Engineer: What is the target, and where does the binder sit?

Analyst: It is a fibronectin type-III domain-containing protein from Cyclorrhapha flies. The binder, a nanobody, sits on strands and loops with exposed aromatic residues and prolines. All structures and binding outcomes here are computed, not measured.

Engineer: The target sequence is VPSQPSNFRATDIGETAVTLQWSRPTHSSENIVHYELYWNDTYANQDHHKRISNTESYTLDGLYPDTLYYIWLAARSQRGEGATTPPIPVRTKQYGKHF

The starting nanobody is QVQLVESGGGPVEAGGSLRLSCAASGRTSNILFLAWFRQAPGKEREFLSVLVLKLNRISIADSVKGRFTMSRDPAKITVYLQMNGLKPEDTAVYYCAAISERSVPGSLDEDDFDDWGQGTQVTVSS

In silico complex, binder last:
Amino acid sequence: VPSQPSNFRATDIGETAVTLQWSRPTHSSENIVHYELYWNDTYANQDHHKRISNTESYTLDGLYPDTLYYIWLAARSQRGEGATTPPIPVRTKQYGKHF
Amino acid sequence: QVQLVESGGGPVEAGGSLRLSCAASGRTSNILFLAWFRQAPGKEREFLSVLVLKLNRISIADSVKGRFTMSRDPAKITVYLQMNGLKPEDTAVYYCAAISERSVPGSLDEDDFDDWGQGTQVTVSS
């Protein structure tokens, strides 16, 4: 199975969406077919998952504003899901303001 | 505002083991991450492992997986690094570091860690 993706980070943090970027595993001898994206909504303490295509960037939307999320990623090959990255912390922005 | 104190370093023969401790004090309720890094002479700091406190989830760097393990004391804010099969290449100053809720960096780069301990020296002889 693949090693963890490298350089996983948030590059654009909005109120309800976060853009994530990474690089493929550095010592992978396996073909990557998909990535598995996970996140934890710390307000509700609920884990979520989405299978994403073989890319190196993804915008995760549908998030609550002003909310702390932990986000982590694994590559998947035909042999299965590989090692995950460490979770990164991301806090979505508040709505600009209305008063 | 978090103080971190490492202990347990020292000289050890190749093939041996050491267990490092990091005790956190101060505003520990705001800690999100506790991590171990090391820095060998003339090298950049190297990430080794991290605990995400809320998730009780540990991640460890591939370079030391199988030899090093991280754990925590459930009764207090203390984390450990168990190091087995030590090699001369493991000689370094080992640091404990924390990310707190006041800064949510969107990554786990070395520069994202808010608080650092003074470090503990591990010296592995051949």

Numbering is sequential along each chain, not an antibody scheme. Changes are to the binder, and each candidate is compared with the working design, the best so far. In CDR2, R57 lies against target W72 and P87 and hydrogen-bonds to T84. Does R57Q make the binder stickier?

Analyst: No, it is predicted to be far less sticky, with no reliable placement on the target. Glutamine is shorter and neutral, so it probably struggles to cover the tryptophan while reaching T84.

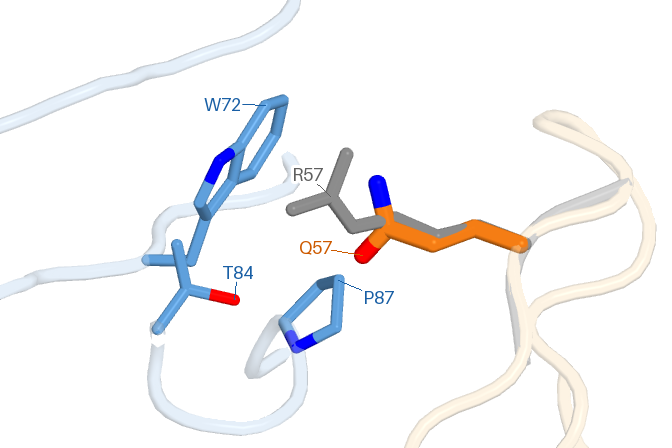
R57Q near target W72, T84 and P87, with the old side chain gray, the new one orange and target residues blue. Dashes in these pictures mark polar contacts in a single prediction; the description keeps to bonds found in a majority of the models.

Engineer: V52, also in CDR2, touches target Y70 and P87. Would V52P/R57N be a step backward?

Analyst: Yes, predicted binding worsens. P52 keeps only target P87, while N57 grazes W72 and P87 without the T84 bond. Binder V104 also loses target L68. Thinner packing is a plausible cause, though either change could be responsible.

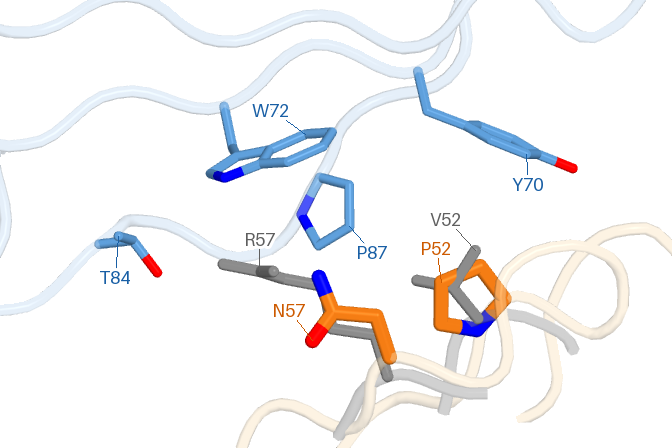
V52P/R57N with target Y70, W72, T84 and P87.

Engineer: In CDR3, V104 contacts target L68, P89, V90 and R91, and G106 forms backbone hydrogen bonds with the A10 and P89 backbones. Does V104A/G106F raise, lower or preserve binding?

Analyst: It lowers predicted binding sharply, leaving the docking uncertain. Alanine offers less greasy surface, and phenylalanine may crowd the close backbone pairing.

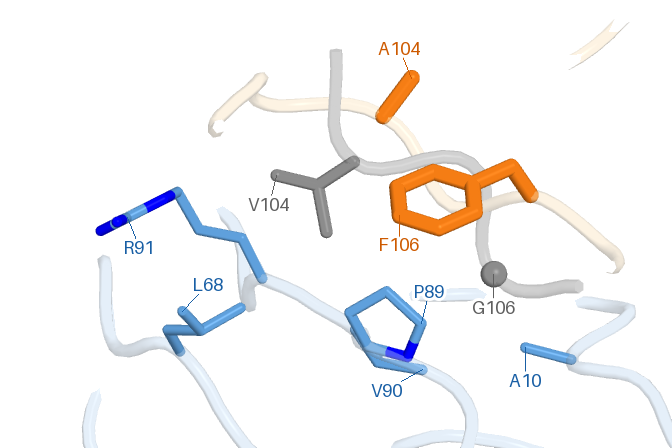
V104A/G106F with target A10, L68, P89, V90 and R91.

Engineer: L108 in CDR3 rests on target P86 and I88. Is L108P stickier?

Analyst: No, much less sticky in the prediction, and no convincing complex forms. Proline probably lacks leucine's reach and may distort the loop.

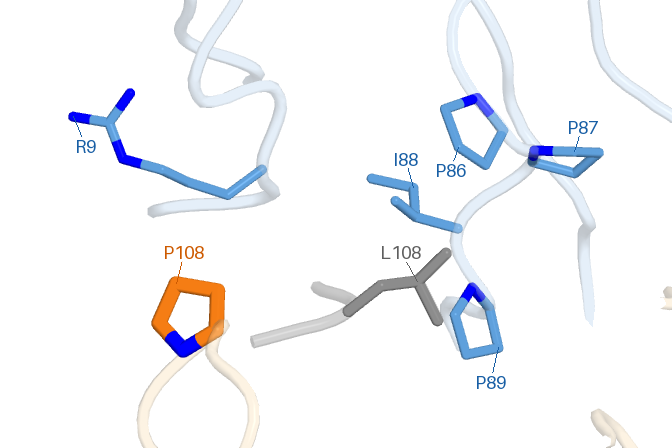
L108P beside target P86, I88 and P89.

Engineer: V52D/I99F changes the valine on target Y70 and P87, plus a CDR3 residue with no steady target contact. A step backward?

Analyst: Yes, a large predicted one, with no trustworthy pose. Burying aspartate's charge against those rings is likely costly, though F99 may contribute.

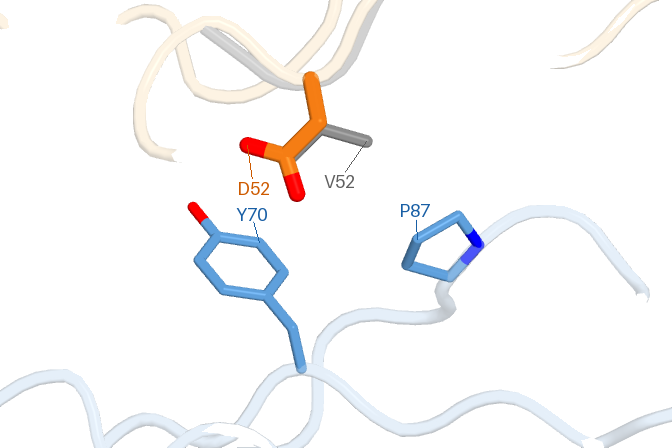
V52D beside target Y70 and P87.

Engineer: L55 in CDR2 touches target N40, Y70 and W72. What does V52L/L55G do to binding?

Analyst: It lowers it greatly in the model, and the binder finds no definite position. Glycine would strip the cover from the target's aromatic rings, but its effect isn't separated from that of L52.

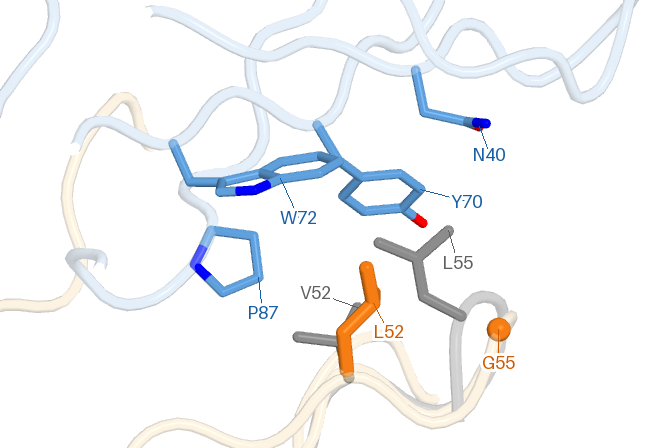
V52L/L55G with target N40, Y70, W72 and P87.

Engineer: S59 in CDR2 sits against target P86. Does S59G add stickiness?

Analyst: No, it is predicted to be less sticky. G59 only brushes the proline, suggesting that even serine's small side chain provides useful packing.

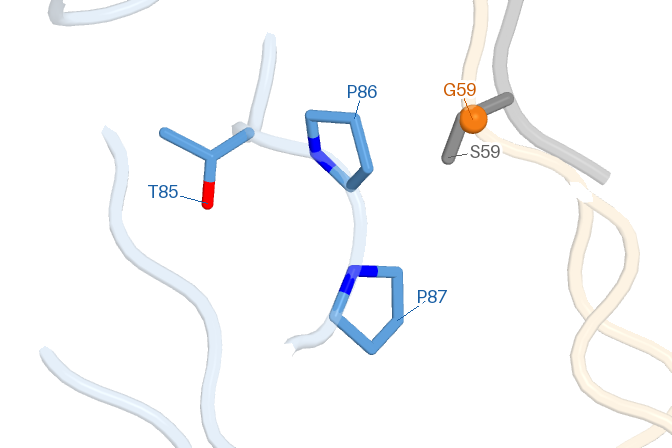
S59G near target T85, P86 and P87.

Engineer: V52F/L108V enlarges the residue on target Y70 and P87 and shortens the one on P86 and I88. Is that a setback?

Analyst: Yes, computed binding worsens greatly, without a dependable pose. Both stay hydrophobic, so the likely trouble is shape: crowding at 52, a gap at 108, or both.

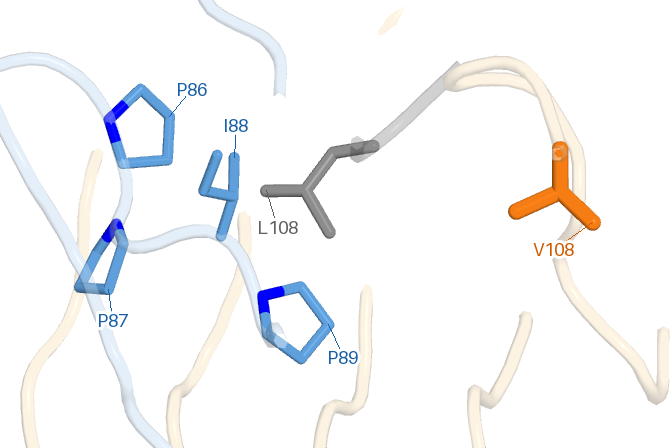
L108V beside target P86, I88 and P89.

Engineer: S107 in CDR3 touches target R9. Does V52L/S107T raise, lower or preserve binding?

Analyst: It lowers predicted binding steeply, and the placement is unresolved. Each change adds just one carbon. Threonine's branch might disturb the loop beside G106, but L52 can't be excluded.

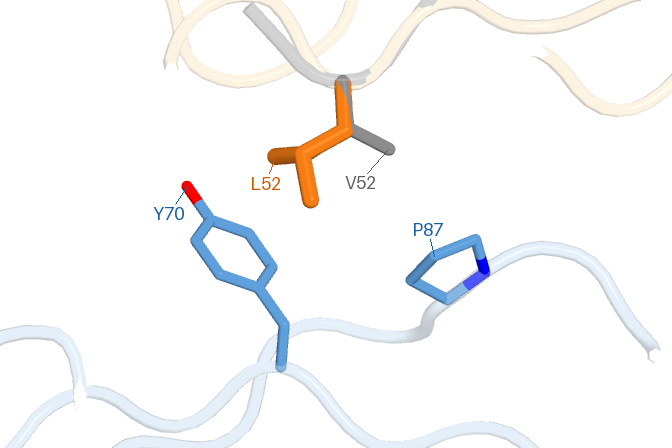
V52L against target Y70 and P87.

Engineer: Does L55Y, replacing the leucine on target N40, Y70 and W72, make it stickier?

Analyst: No, far less sticky by prediction, with no credible docking. Aromatic neighbors don't guarantee room for another ring, and this spot seems to suit leucine's size and shape.

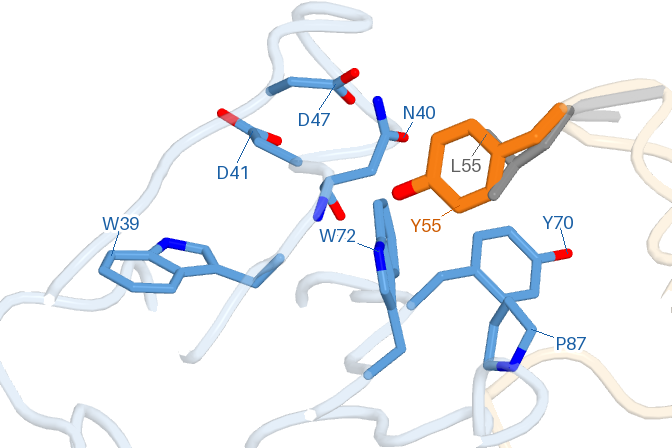
L55Y among target N40, D47, Y70 and W72.

Engineer: Would L108G, removing the side chain on target P86 and I88, be a step backward?

Analyst: Yes, expected binding falls a long way, and no firm pose emerges. As with proline, the loss of leucine's nonpolar reach is a likely cause.

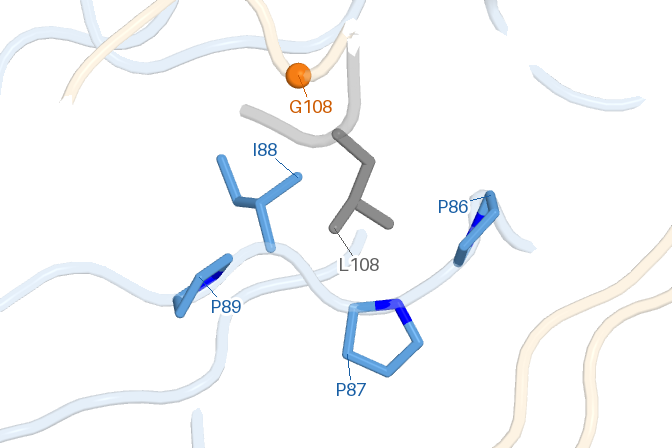
L108G near target P86, I88 and P89.

Engineer: F33 in CDR1 contacts target Y70, P87 and P89, and K54 in CDR2 leans on Y70. Which way does F33R/K54R move binding?

Analyst: Far down in the prediction, with the arrangement left uncertain. I suspect the charge placed among nonpolar rings at 33, although the milder K54R isn't tested alone.

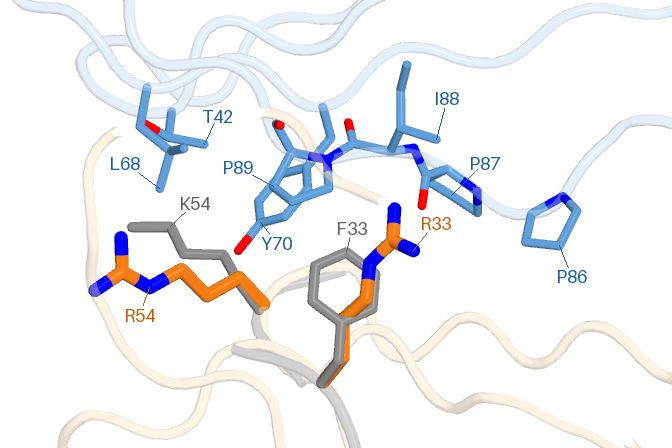
F33R/K54R with target Y70, P87 and P89.

Engineer: P105 in CDR3 rests on target P89. Is R57S/P105Y, which also replaces the arginine on W72, P87 and T84, stickier?

Analyst: No, it is modelled as much less sticky and has no settled pose. Serine probably falls short of T84, and tyrosine may crowd CDR3. The starting sequence remains the working design.

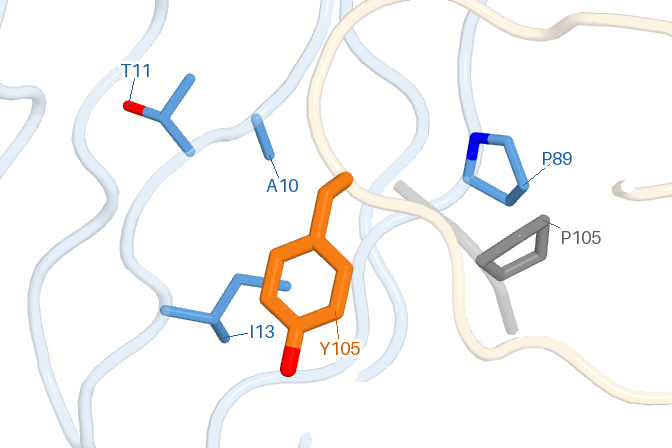
P105Y near target A10, I13 and P89.

Engineer: V52L/P105T changes the valine on target Y70 and P87 and the proline on P89. A step backward?

Analyst: No, a predicted step forward, and it becomes the working design. L52 keeps target Y70 and P87, while T105 lightly touches I13 and P89. Binder L108 gains target P89, and binder L32 in CDR1 loses L68. Leucine may fill its space better, or threonine may relax the loop. Neither earns sole credit, but the earlier V52L losses evidently depended on the accompanying changes.

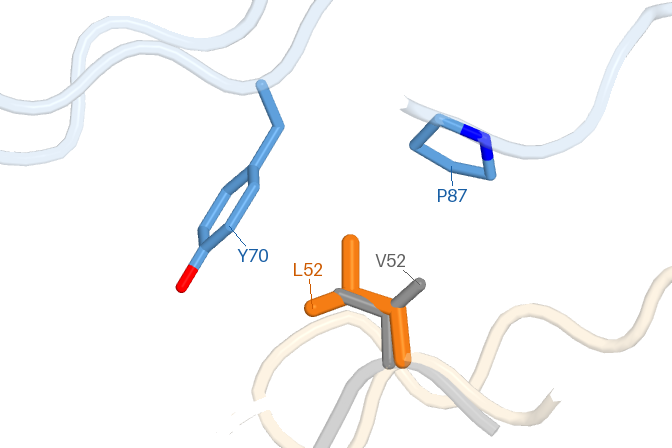
V52L next to target Y70 and P87.

Engineer: I99 has no steady target contact. Does I99L raise, lower or preserve binding?

Analyst: It raises predicted binding and joins the working design. L99 makes no steady contact either, and binder L108 loses target I88 and P89, so contacts don't explain the gain. An effect on CDR3's shape is possible.

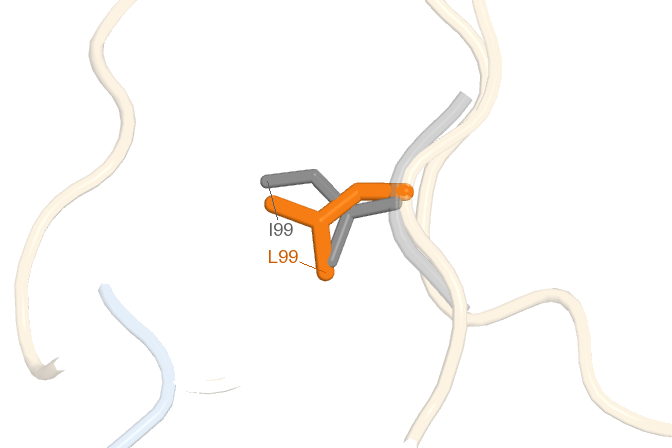
I99L, with no target residue close enough to draw.

Engineer: K54 now only skims target T42 and N45, and S103 in CDR3 has no steady contact. Is K54S/S103G stickier?

Analyst: Yes, predicted to be stickier, so both changes carry forward. S54 brushes target Y70, G103 still has no steady contact, and the binder's framework D62 gains a hydrogen bond to target Q4. Smaller side chains may let the binder settle differently, but their contributions can't be separated.

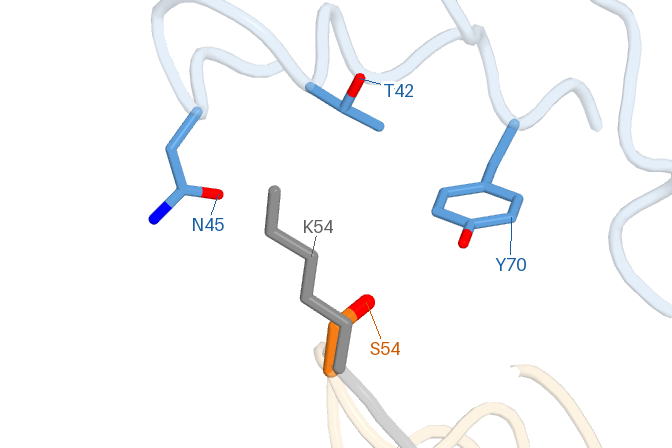
K54S near target T42, N45 and Y70.

Engineer: R57 now contacts target W72 and bonds to T84, while G106 pairs with the A10 and P89 backbones. Would R57K/G106N be a step backward?

Analyst: Yes, predicted binding worsens greatly. K57 keeps target W72 and the T84 bond and adds P87. N106 touches target I13 and keeps the P89 bond, but loses A10. Binder V104 loses target V90, while binder L108 regains P89. The broken backbone pairing is a likely cost, though lysine may share the blame.

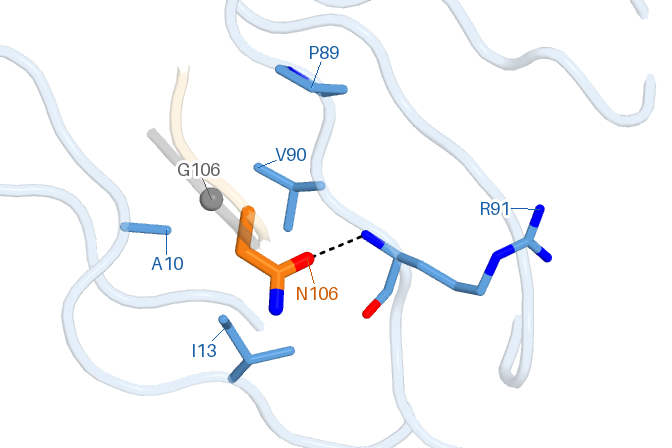
G106N with target A10, I13, P89 and V90.

Engineer: E101 in CDR3 forms a salt bridge with target R91. What does R57F/E101V, also replacing the arginine on W72 and T84, do to binding?

Analyst: It lowers it heavily in the prediction, leaving no reliable complex. Phenylalanine's side chain can't hydrogen-bond to T84, and valine can't pair with R91's charge. Either loss could matter.

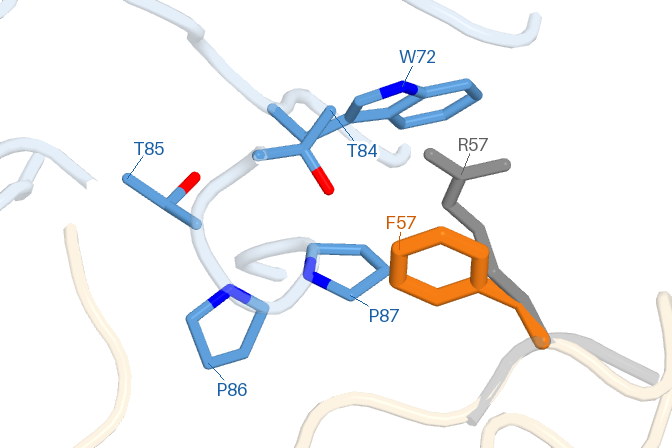
R57F near target W72, T84 and P87.

Engineer: Which design comes out best overall?

Analyst: The one carrying V52L/K54S/I99L/S103G/P105T, which has a confidently modelled interface and far better predicted binding than the start.

Its sequence is QVQLVESGGGPVEAGGSLRLSCAASGRTSNILFLAWFRQAPGKEREFLSVLLLSLNRISIADSVKGRFTMSRDPAKITVYLQMNGLKPEDTAVYYCAALSERGVTGSLDEDDFDDWGQGTQVTVSS

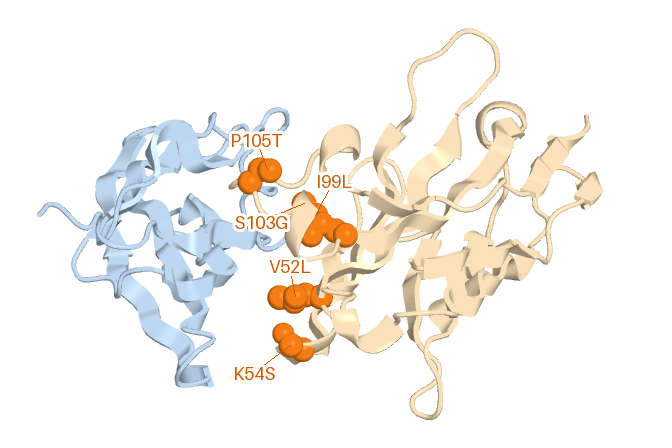
The final complex, with the target pale blue, the binder pale orange and side chains that differ from the start as orange spheres.

Engineer: So what does this target want from a binder?

Analyst: The predictions favor well-fitted nonpolar cover for its aromatics and prolines. Binder F33 and L52 cover target Y70 and P87, and binder L55 meets N40 and W72. Target P86 is surrounded by binder F47, V50, S59 and L108, while binder V104 lies on L68, P89 and V90.

They also favor specific polar partners: arginine at 57 for target W72 and T84, glycine at 106 for backbone pairing with A10 and P89, glutamate at 101 for R91, and the binder's I60 backbone and D62 for Q4. The gains come with leucine at 99 and the pairs L52/T105 and S54/G103, so positions with little contact deserve attention too.

The clearest things to avoid, each seen alone, are glutamine at 57, tyrosine at 55, glycine at 59, and proline or glycine at 108. On the weaker evidence of paired changes, the predictions also disfavor charge at 33 or 52 and a side chain at 106.